Q: The target is a MarR family protein from Alphaproteobacteria: MQKKALDGYISYALATAHRSVDMSIKARLKKHGVQLEAWRIMECLNAENHLTMGALAKAVLINPPTLSKLVDRMVSDGLVHRLIAVSDHRQINLLLTDLGRHRMLKIRKDVEDQDEVLIGKLDGREQSVLIDLLFKLSN

The starting binder is this nanobody, numbered sequentially along its chain: QLQLVESGGGLVQAGGSMRLSCAASRNFYSYYLGWHRQAPGKQRELVAKIYRSITDYADSVKGRFTISRDNTKNTVYLQMNSLKVEDTAVYYCAAVTFAVPADYWGQGTQVTVSS

Predicted complex (target, then binder):
């Protein structure tokens, strides 16, 4: 069968792998009642301060309007606080609440477990090479 | 910004051991961490790297060096055994992540292996 033109493209192969991985992780996170992107926001806020909304959207792989709606919901759910930075009123500082941090850590454990399942199809050398190749393609 | 500070370098005799530490100024759980070195007149080279539980090493140090991390102390270590004169270099700690596409580097710590 010669209609596999899409399968011959590395960009398509990456998209299908991403979709499969994404579906697996999202299914695992349903029990927490938190979207994958919301957990990514919490991890970013735990690791880094002083992000603009644009920078945060890029880091969590969603567009800025979608990020804005998600942040509004997270504020409403008590997971994050909005602050306005004293030196730059256009920069939005978001802070994790105690609830947000607690939820983030519980979810992190499940994400780690799911990552182990997904990567468990690979031996240790394949895992190292995969990570290196992903960094090369992302830069 | 994430800051990295190396320590533990110094002078050691060939065949000896040394442990380098790299302390991070904040949580680095999601970071891909590594040790690099640069000998006089040579290009900087990767020595060891760690991502969560996955480790890898340059061929020249396999079996002699071990990278590890302590997430509660936000610290990554390089245990160096059976040191050779060829291991003399400035050793740098480095961190990268997919989420923030910027490399973070320490200032380096000198390791000198004497015969």
């Amino acid at each position: 069968m010669q209609k596999k033109a899409l399968d011959g493209y590395i960009s398509y192969a990456l998209a299908t792998a991403h979709r499969s991985v994404d579906m697996s992780i999202k299914a695992r996170l349903k029990k927490h009642g938190v979207q994958l992107e919301a957990w990514r926001i919490m991890e970013c806020l735990n690791a880094e301060n002083h992000l603009t909304m644009g920078a945060l959207a890029k880091a969590v792989l969603i567009n800025p309007p979608t990020l804005s709606k998600l942040v509004d919901r997270m504020v409403s759910d008590g997971l994050v606080h909005r602050l306005i930075a004293v030196s730059d009123h256009r920069q939005i500082n978001l802070l994790l609440t105690d609830l947000g941090r607690h939820r983030m850590l519980k979810i992190r454990k499940d994400v780690e477990d799911q990552d182990e399942v997904l990567i468990g199809k690979l031996d240790g050398r394949e895992q190292s090479v995969l990570i290196d190749l992903l960094f090369k393609l992302s830069n | 910004q994430l800051q990295l500070v190396e320590s533990g370098g110094g002078l050691v005799q060939a065949g000896g051991s040394m442990r380098l530490s790299c302390a991070a100024s904040r949580n680095f759980y999601s970071y891909y961490l590594g040790w690099h070195r640069q000998a006089p007149g040579k290009q900087r080279e990767l020595v060891a790297k760690i991502y969560r539980s996955i480790t890898d090493y340059a061929d020249s140090v396999k079996g002699r060096f071990t990278i590890s991390r302590d997430n509660t102390k936000n610290t990554v270590y390089l245990q160096m055994n059976s040191l050779k004169v060829e291991d003399t270099a400035v050793y740098y700690c480095a961190a990268v992540t997919f989420a923030v596409p910027a490399d973070y580097w320490g200032q380096g710590t000198q390791v000198t292996v004497s015969s």

A: Every structure and binding outcome here comes from computation, not measurement.

Q: How does the binder fare with Y32N+I54T+P101L?

A: Y32 rests against target I131 and F135, I54 meets target Q127 and S128, and P101 grazes target N139. The mutant ranks worse. Its placement is uncertain, but shrinking Y32 may uncover a hydrophobic patch.

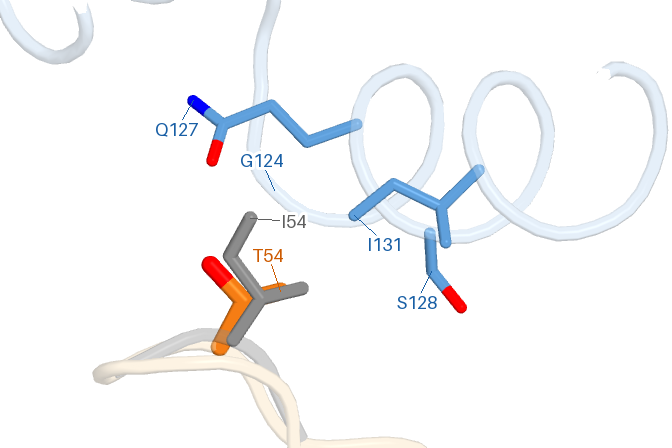
I54T laid onto the parent's pose, old side chain gray and new orange, with target Q127, S128 and I131 in blue. Throughout, dashed lines are the polar contacts of just the one model drawn; the description keeps to bonds found in a majority of the models.

Q: What about R52Y+F98L?

A: R52 forms a salt bridge with target D115, while F98 lies against target L134, F135 and S138. This pair is predicted to bind far more weakly. No reliable pose emerges; losing the charge, the phenyl ring or both could be responsible.

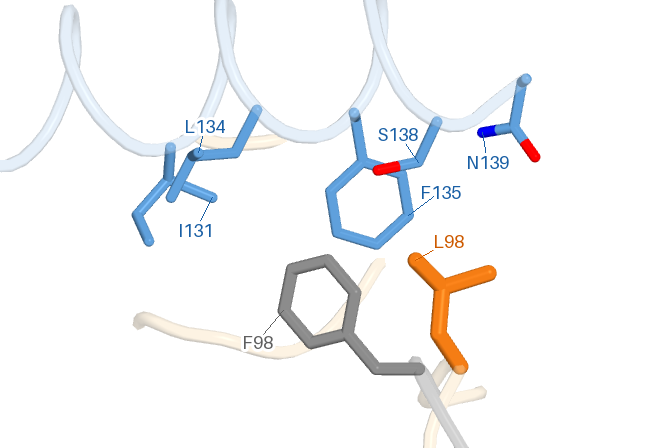
F98L beside target L134, F135 and S138.

Q: And Y31F+R52S+F98L?

A: Y31 brushes target E48, and R52 and F98 have the contacts just described. The replacements are predicted to weaken binding. Without a dependable pose, the shared changes at 52 and 98 are only suspects.

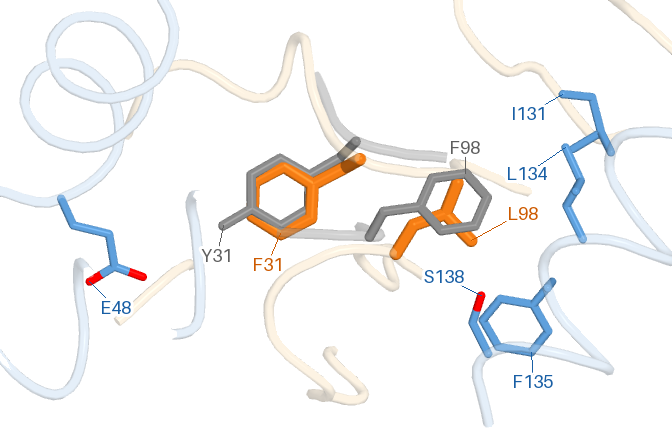
F98L and Y31F with target E48, L134 and F135.

Q: What does K49N do alone?

A: K49, in CDR2, pairs with target D132. The mutant ranks far worse. It cannot be placed reliably, but short, neutral asparagine cannot keep that salt bridge, which probably explains the loss.

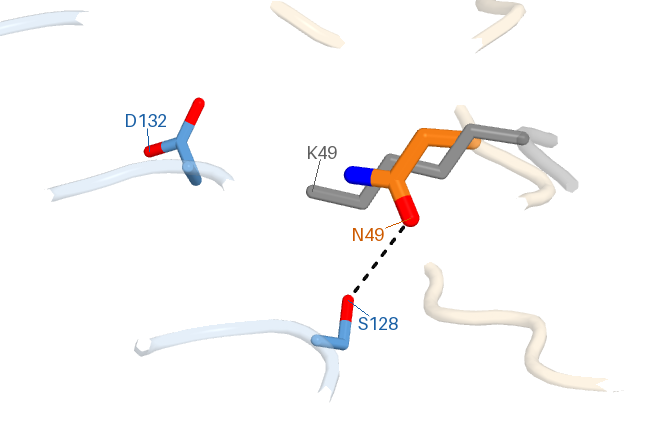
K49N near target S128 and D132.

Q: How about Y32F+I54Q?

A: Y32 contacts target I131 and F135, and I54 target Q127 and S128. The mutant is predicted to bind more weakly. Its pose is too uncertain to implicate either replacement.

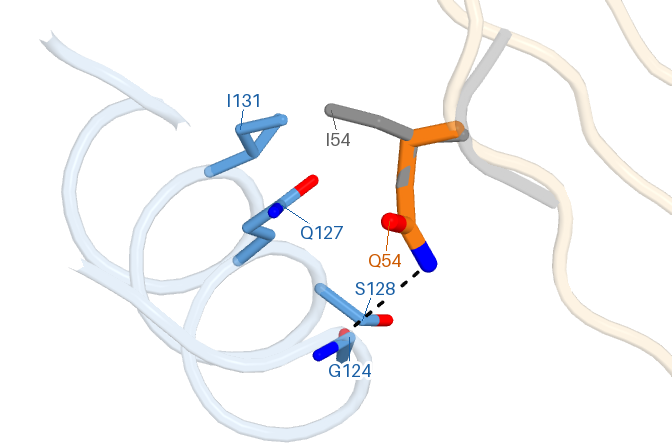
I54Q near target Q127 and S128.

Q: And Y32F by itself?

A: This removes the hydroxyl from the CDR1 ring against target I131 and F135. It ranks better and becomes the parent. F32 keeps both contacts, binder K49 gains a hydrogen bond to target S128, and binder K62 no longer sits near the like-charged target R125. A nonpolar ring may suit this patch, and I54Q now looks like the previous mutant's liability.

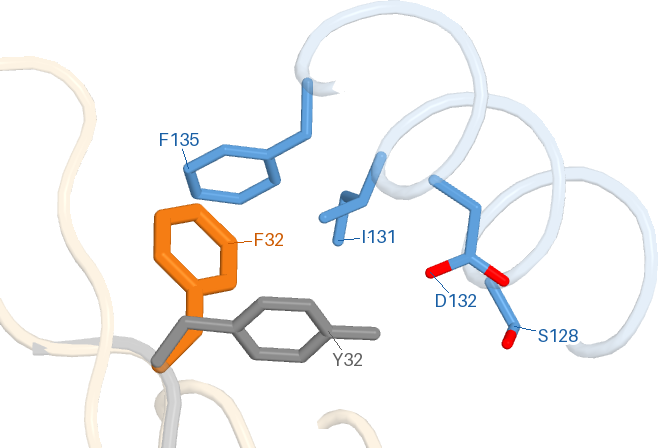
Y32F beside target I131 and F135.

Q: What happens with Y51R+I54T+P101H?

A: In this parent, Y51 skims target D115 and I131, I54 touches target I119 and Q127, and P101 has no consistent partner. The mutant is predicted to bind more tightly, and all three replacements carry forward.

R51 forms salt bridges with target D115 and E116 and leans on target I119. T54 retains target Q127. H101 nestles against target F135, S138 and N139, hydrogen bonding to S138 and the F135 backbone. Elsewhere, binder D56 and Y57 engage target R125, while binder F32 loses target F135. The new charge pairing and hydrogen bonds plausibly help, though no replacement is isolated.

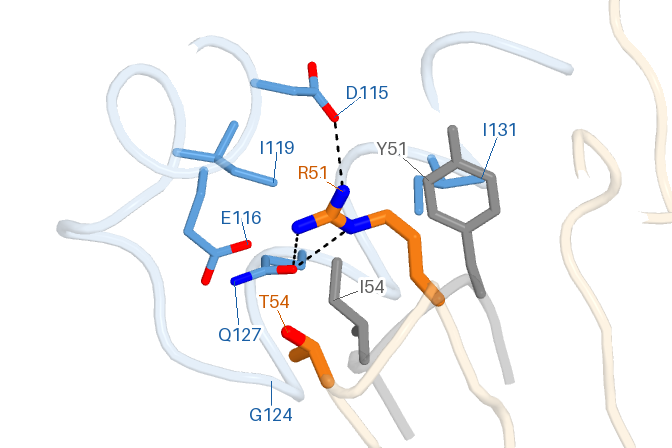
I54T and Y51R with target D115, E116, I119 and Q127.

Q: What of R26K+Y57W+F98V?

A: R26 pairs with target E48, the Y57 backbone hydrogen bonds to target R125, and F98 covers target I131, L134 and F135. The combination ranks far worse. There is no trustworthy pose, but valine may be too small for that hydrophobic surface.

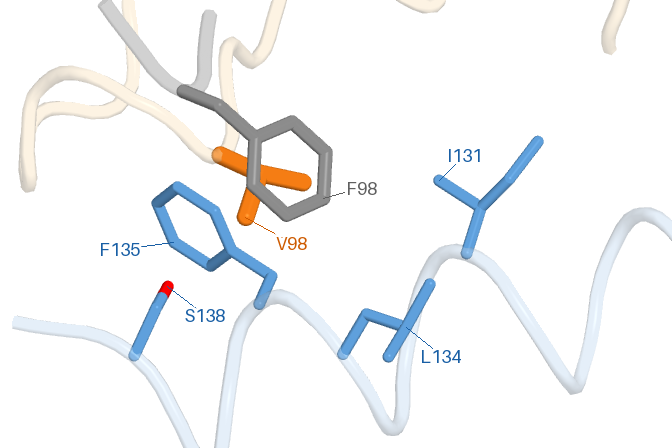
F98V laid onto the parent's pose, near target I131, L134 and F135.

Q: How does R26G+R51N+A102D compare?

A: R26 bridges to target E48, R51 to target D115 and E116, and A102 just reaches target F135. These replacements are predicted to weaken binding greatly. G26 and D102 make no lasting contact, and N51 only grazes target I131. Losing salt bridges at two separate sites is the likely cost.

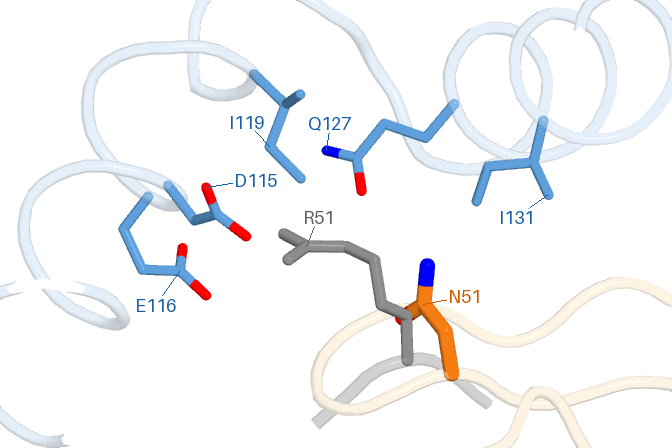
R51N with target D115, E116 and I131.

Q: And Y29H?

A: Y29, in CDR1, lies along target R108 and E112, hydrogen bonding to the latter. The mutant ranks about the same, so the parent stays. H29 hydrogen bonds to both and still rests on target R108, suggesting that either polar ring serves.

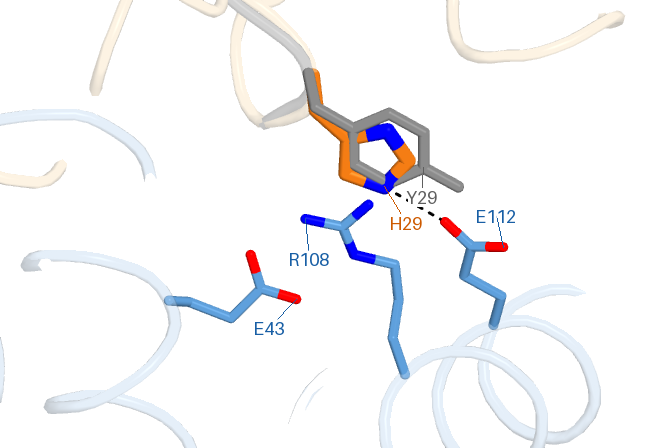
Y29H beside target R108 and E112.

Q: What about Y29N+F32W?

A: Y29 has those same partners, and F32 touches target I131. This mutant is predicted to bind much more weakly. Its placement is unresolved; asparagine might be too short, or tryptophan too bulky.

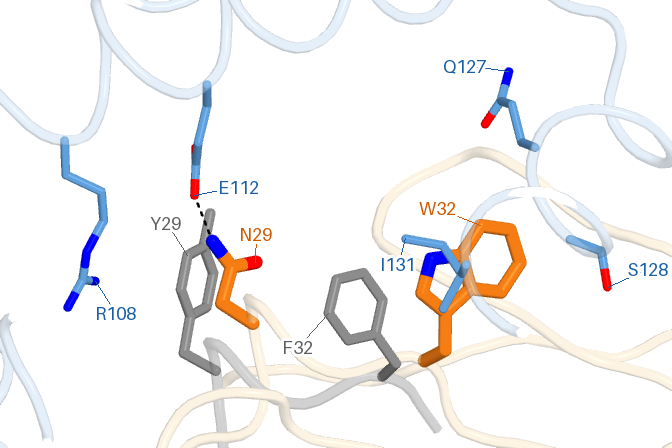
F32W and Y29N with target R108, E112 and I131.

Q: What does R51Y+H101L do?

A: R51 engages target D115, E116 and I119, while H101 holds target F135, S138 and N139. The pair ranks far worse. No pose is convincing, but tyrosine lacks the charge and leucine the hydrogen-bonding side chain, so either loss could matter.

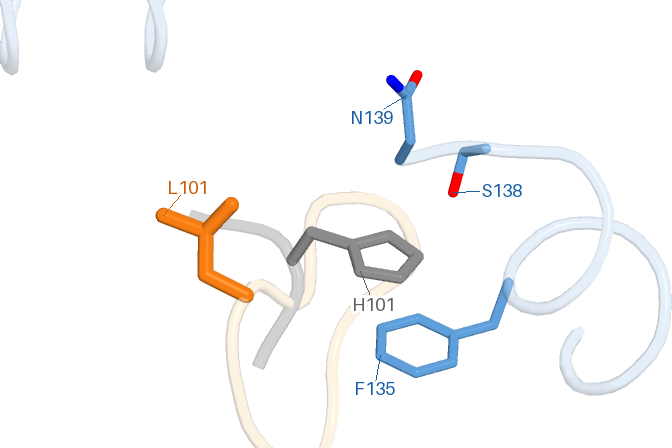
H101L laid onto the parent's pose, near target F135, S138 and N139.

Q: And Y29Q+R51V?

A: Y29 meets target R108 and E112, and R51 the target's acidic D115 and E116. Together the replacements are predicted to weaken binding sharply. Q29 finds no stable partner, and V51 merely brushes target Q127 and I131. Neither appears to make up for the lost interactions.

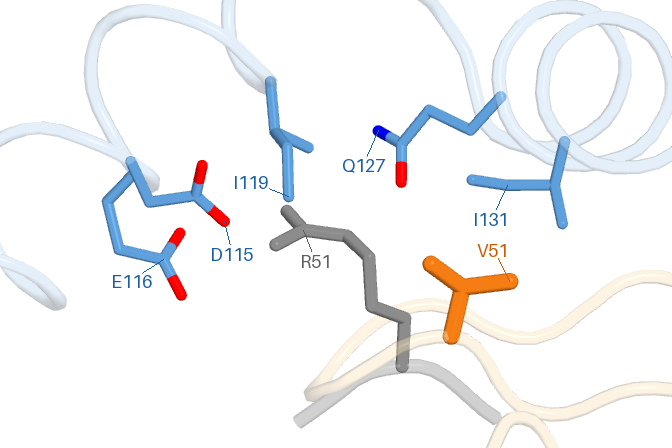
R51V with target D115, E116, Q127 and I131.

Q: How does V96L+A99M fare?

A: Both sit in CDR3, V96 against target F135 and A99 against target A59. The mutant is predicted to bind more tightly and becomes the parent. L96 keeps target F135, M99 reaches target C44 and A47 instead, and binder Y31 gains a hydrogen bond to target E48. Longer nonpolar side chains may fill the interface better, though their contributions cannot be separated.

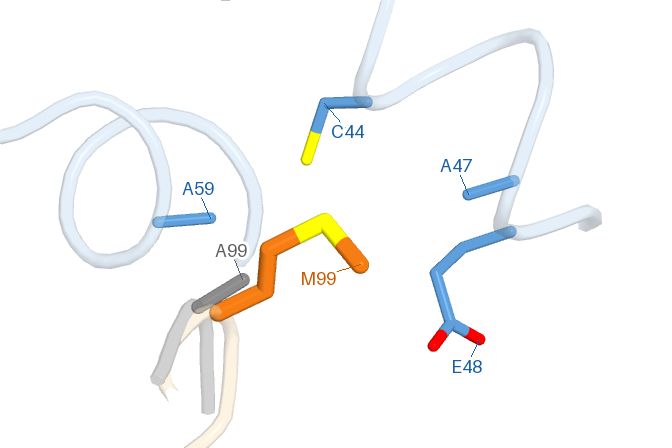
A99M with target C44, A47 and A59.

Q: What about F98R?

A: F98 spans target I131, L134 and F135. This single replacement ranks far worse. R98 keeps only target F135, and salt bridges from binder R51 to target D115 and binder R52 to target E112 disappear. A charge probably suits this hydrophobic patch poorly and may shift the binder.

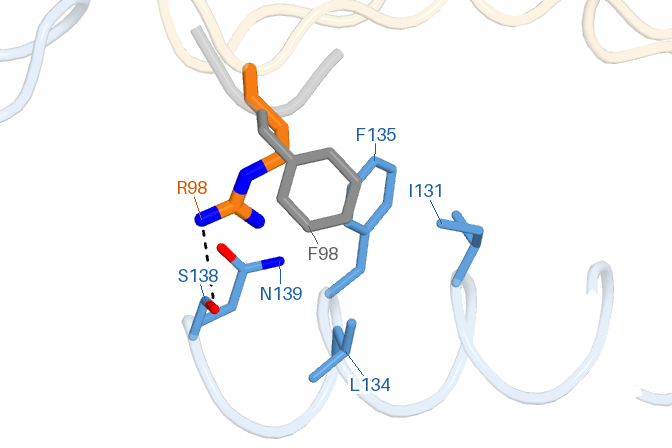
F98R beside target I131, L134 and F135.

Q: And R26N+Y31L+F98M?

A: R26 and Y31 hold target E48 by a salt bridge and a hydrogen bond, while F98 covers the hydrophobic patch. The mutant is predicted to bind more weakly. M98 preserves the patch contacts, but N26 and L31 disengage, and binder R52 loses its bridge to target E112. Releasing target E48 is a plausible cause, although methionine may contribute.

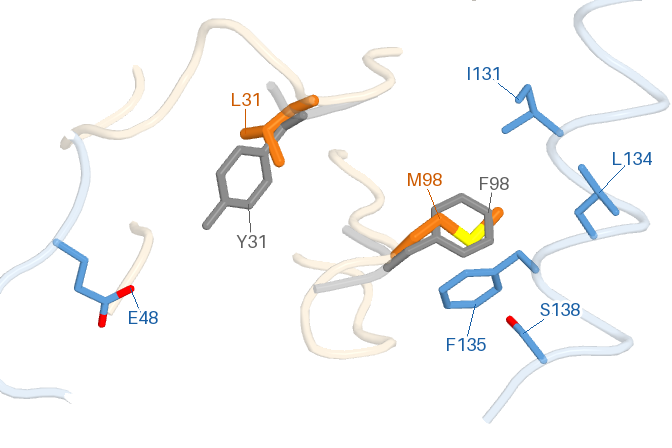
F98M and Y31L with target E48, I131, L134 and F135.

Q: Which design is best overall?

A: Y32F+Y51R+I54T+V96L+A99M+H101's parent replacement P101H ranks far better than the start, with moderate confidence in its predicted interface. Its sequence is: QLQLVESGGGLVQAGGSMRLSCAASRNFYSYFLGWHRQAPGKQRELVAKIRRSTTDYADSVKGRFTISRDNTKNTVYLQMNSLKVEDTAVYYCAALTFMVHADYWGQGTQVTVSS

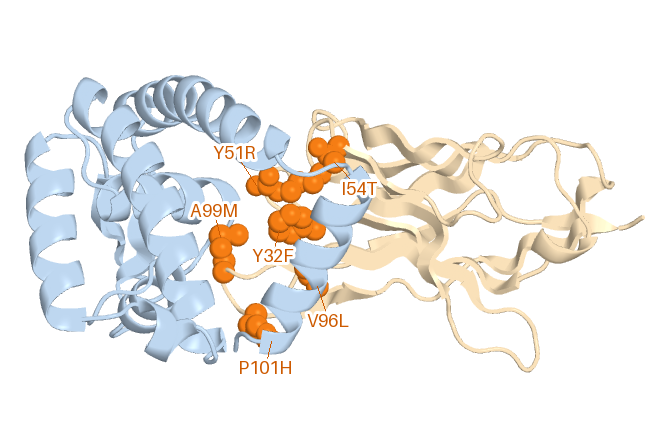
The final complex, target pale blue and binder pale orange, with side chains that differ from the start as orange spheres.

Q: What does this target want from a binder?

A: The predictions favor nonpolar cover for target I131, L134 and F135, supplied by binder F32, L96 and F98, with binder M99 reaching target C44 and A47.

Around that patch they favor complementary charges: binder K49 for target D132, binder R51 and R52 for target D115 and its acidic neighbors, binder R26 for target E48, and binder D56 and D59 for target R125. Polar rings add hydrogen bonds: tyrosine or histidine at binder position 29, tyrosine at 31 and histidine at 101.

The clearest things to avoid in the binder are asparagine at 49 and arginine at 98. Combined replacements also argue, less directly, against smaller side chains at 98, glutamine at 54, and giving up the arginines at 26, 51 or 52.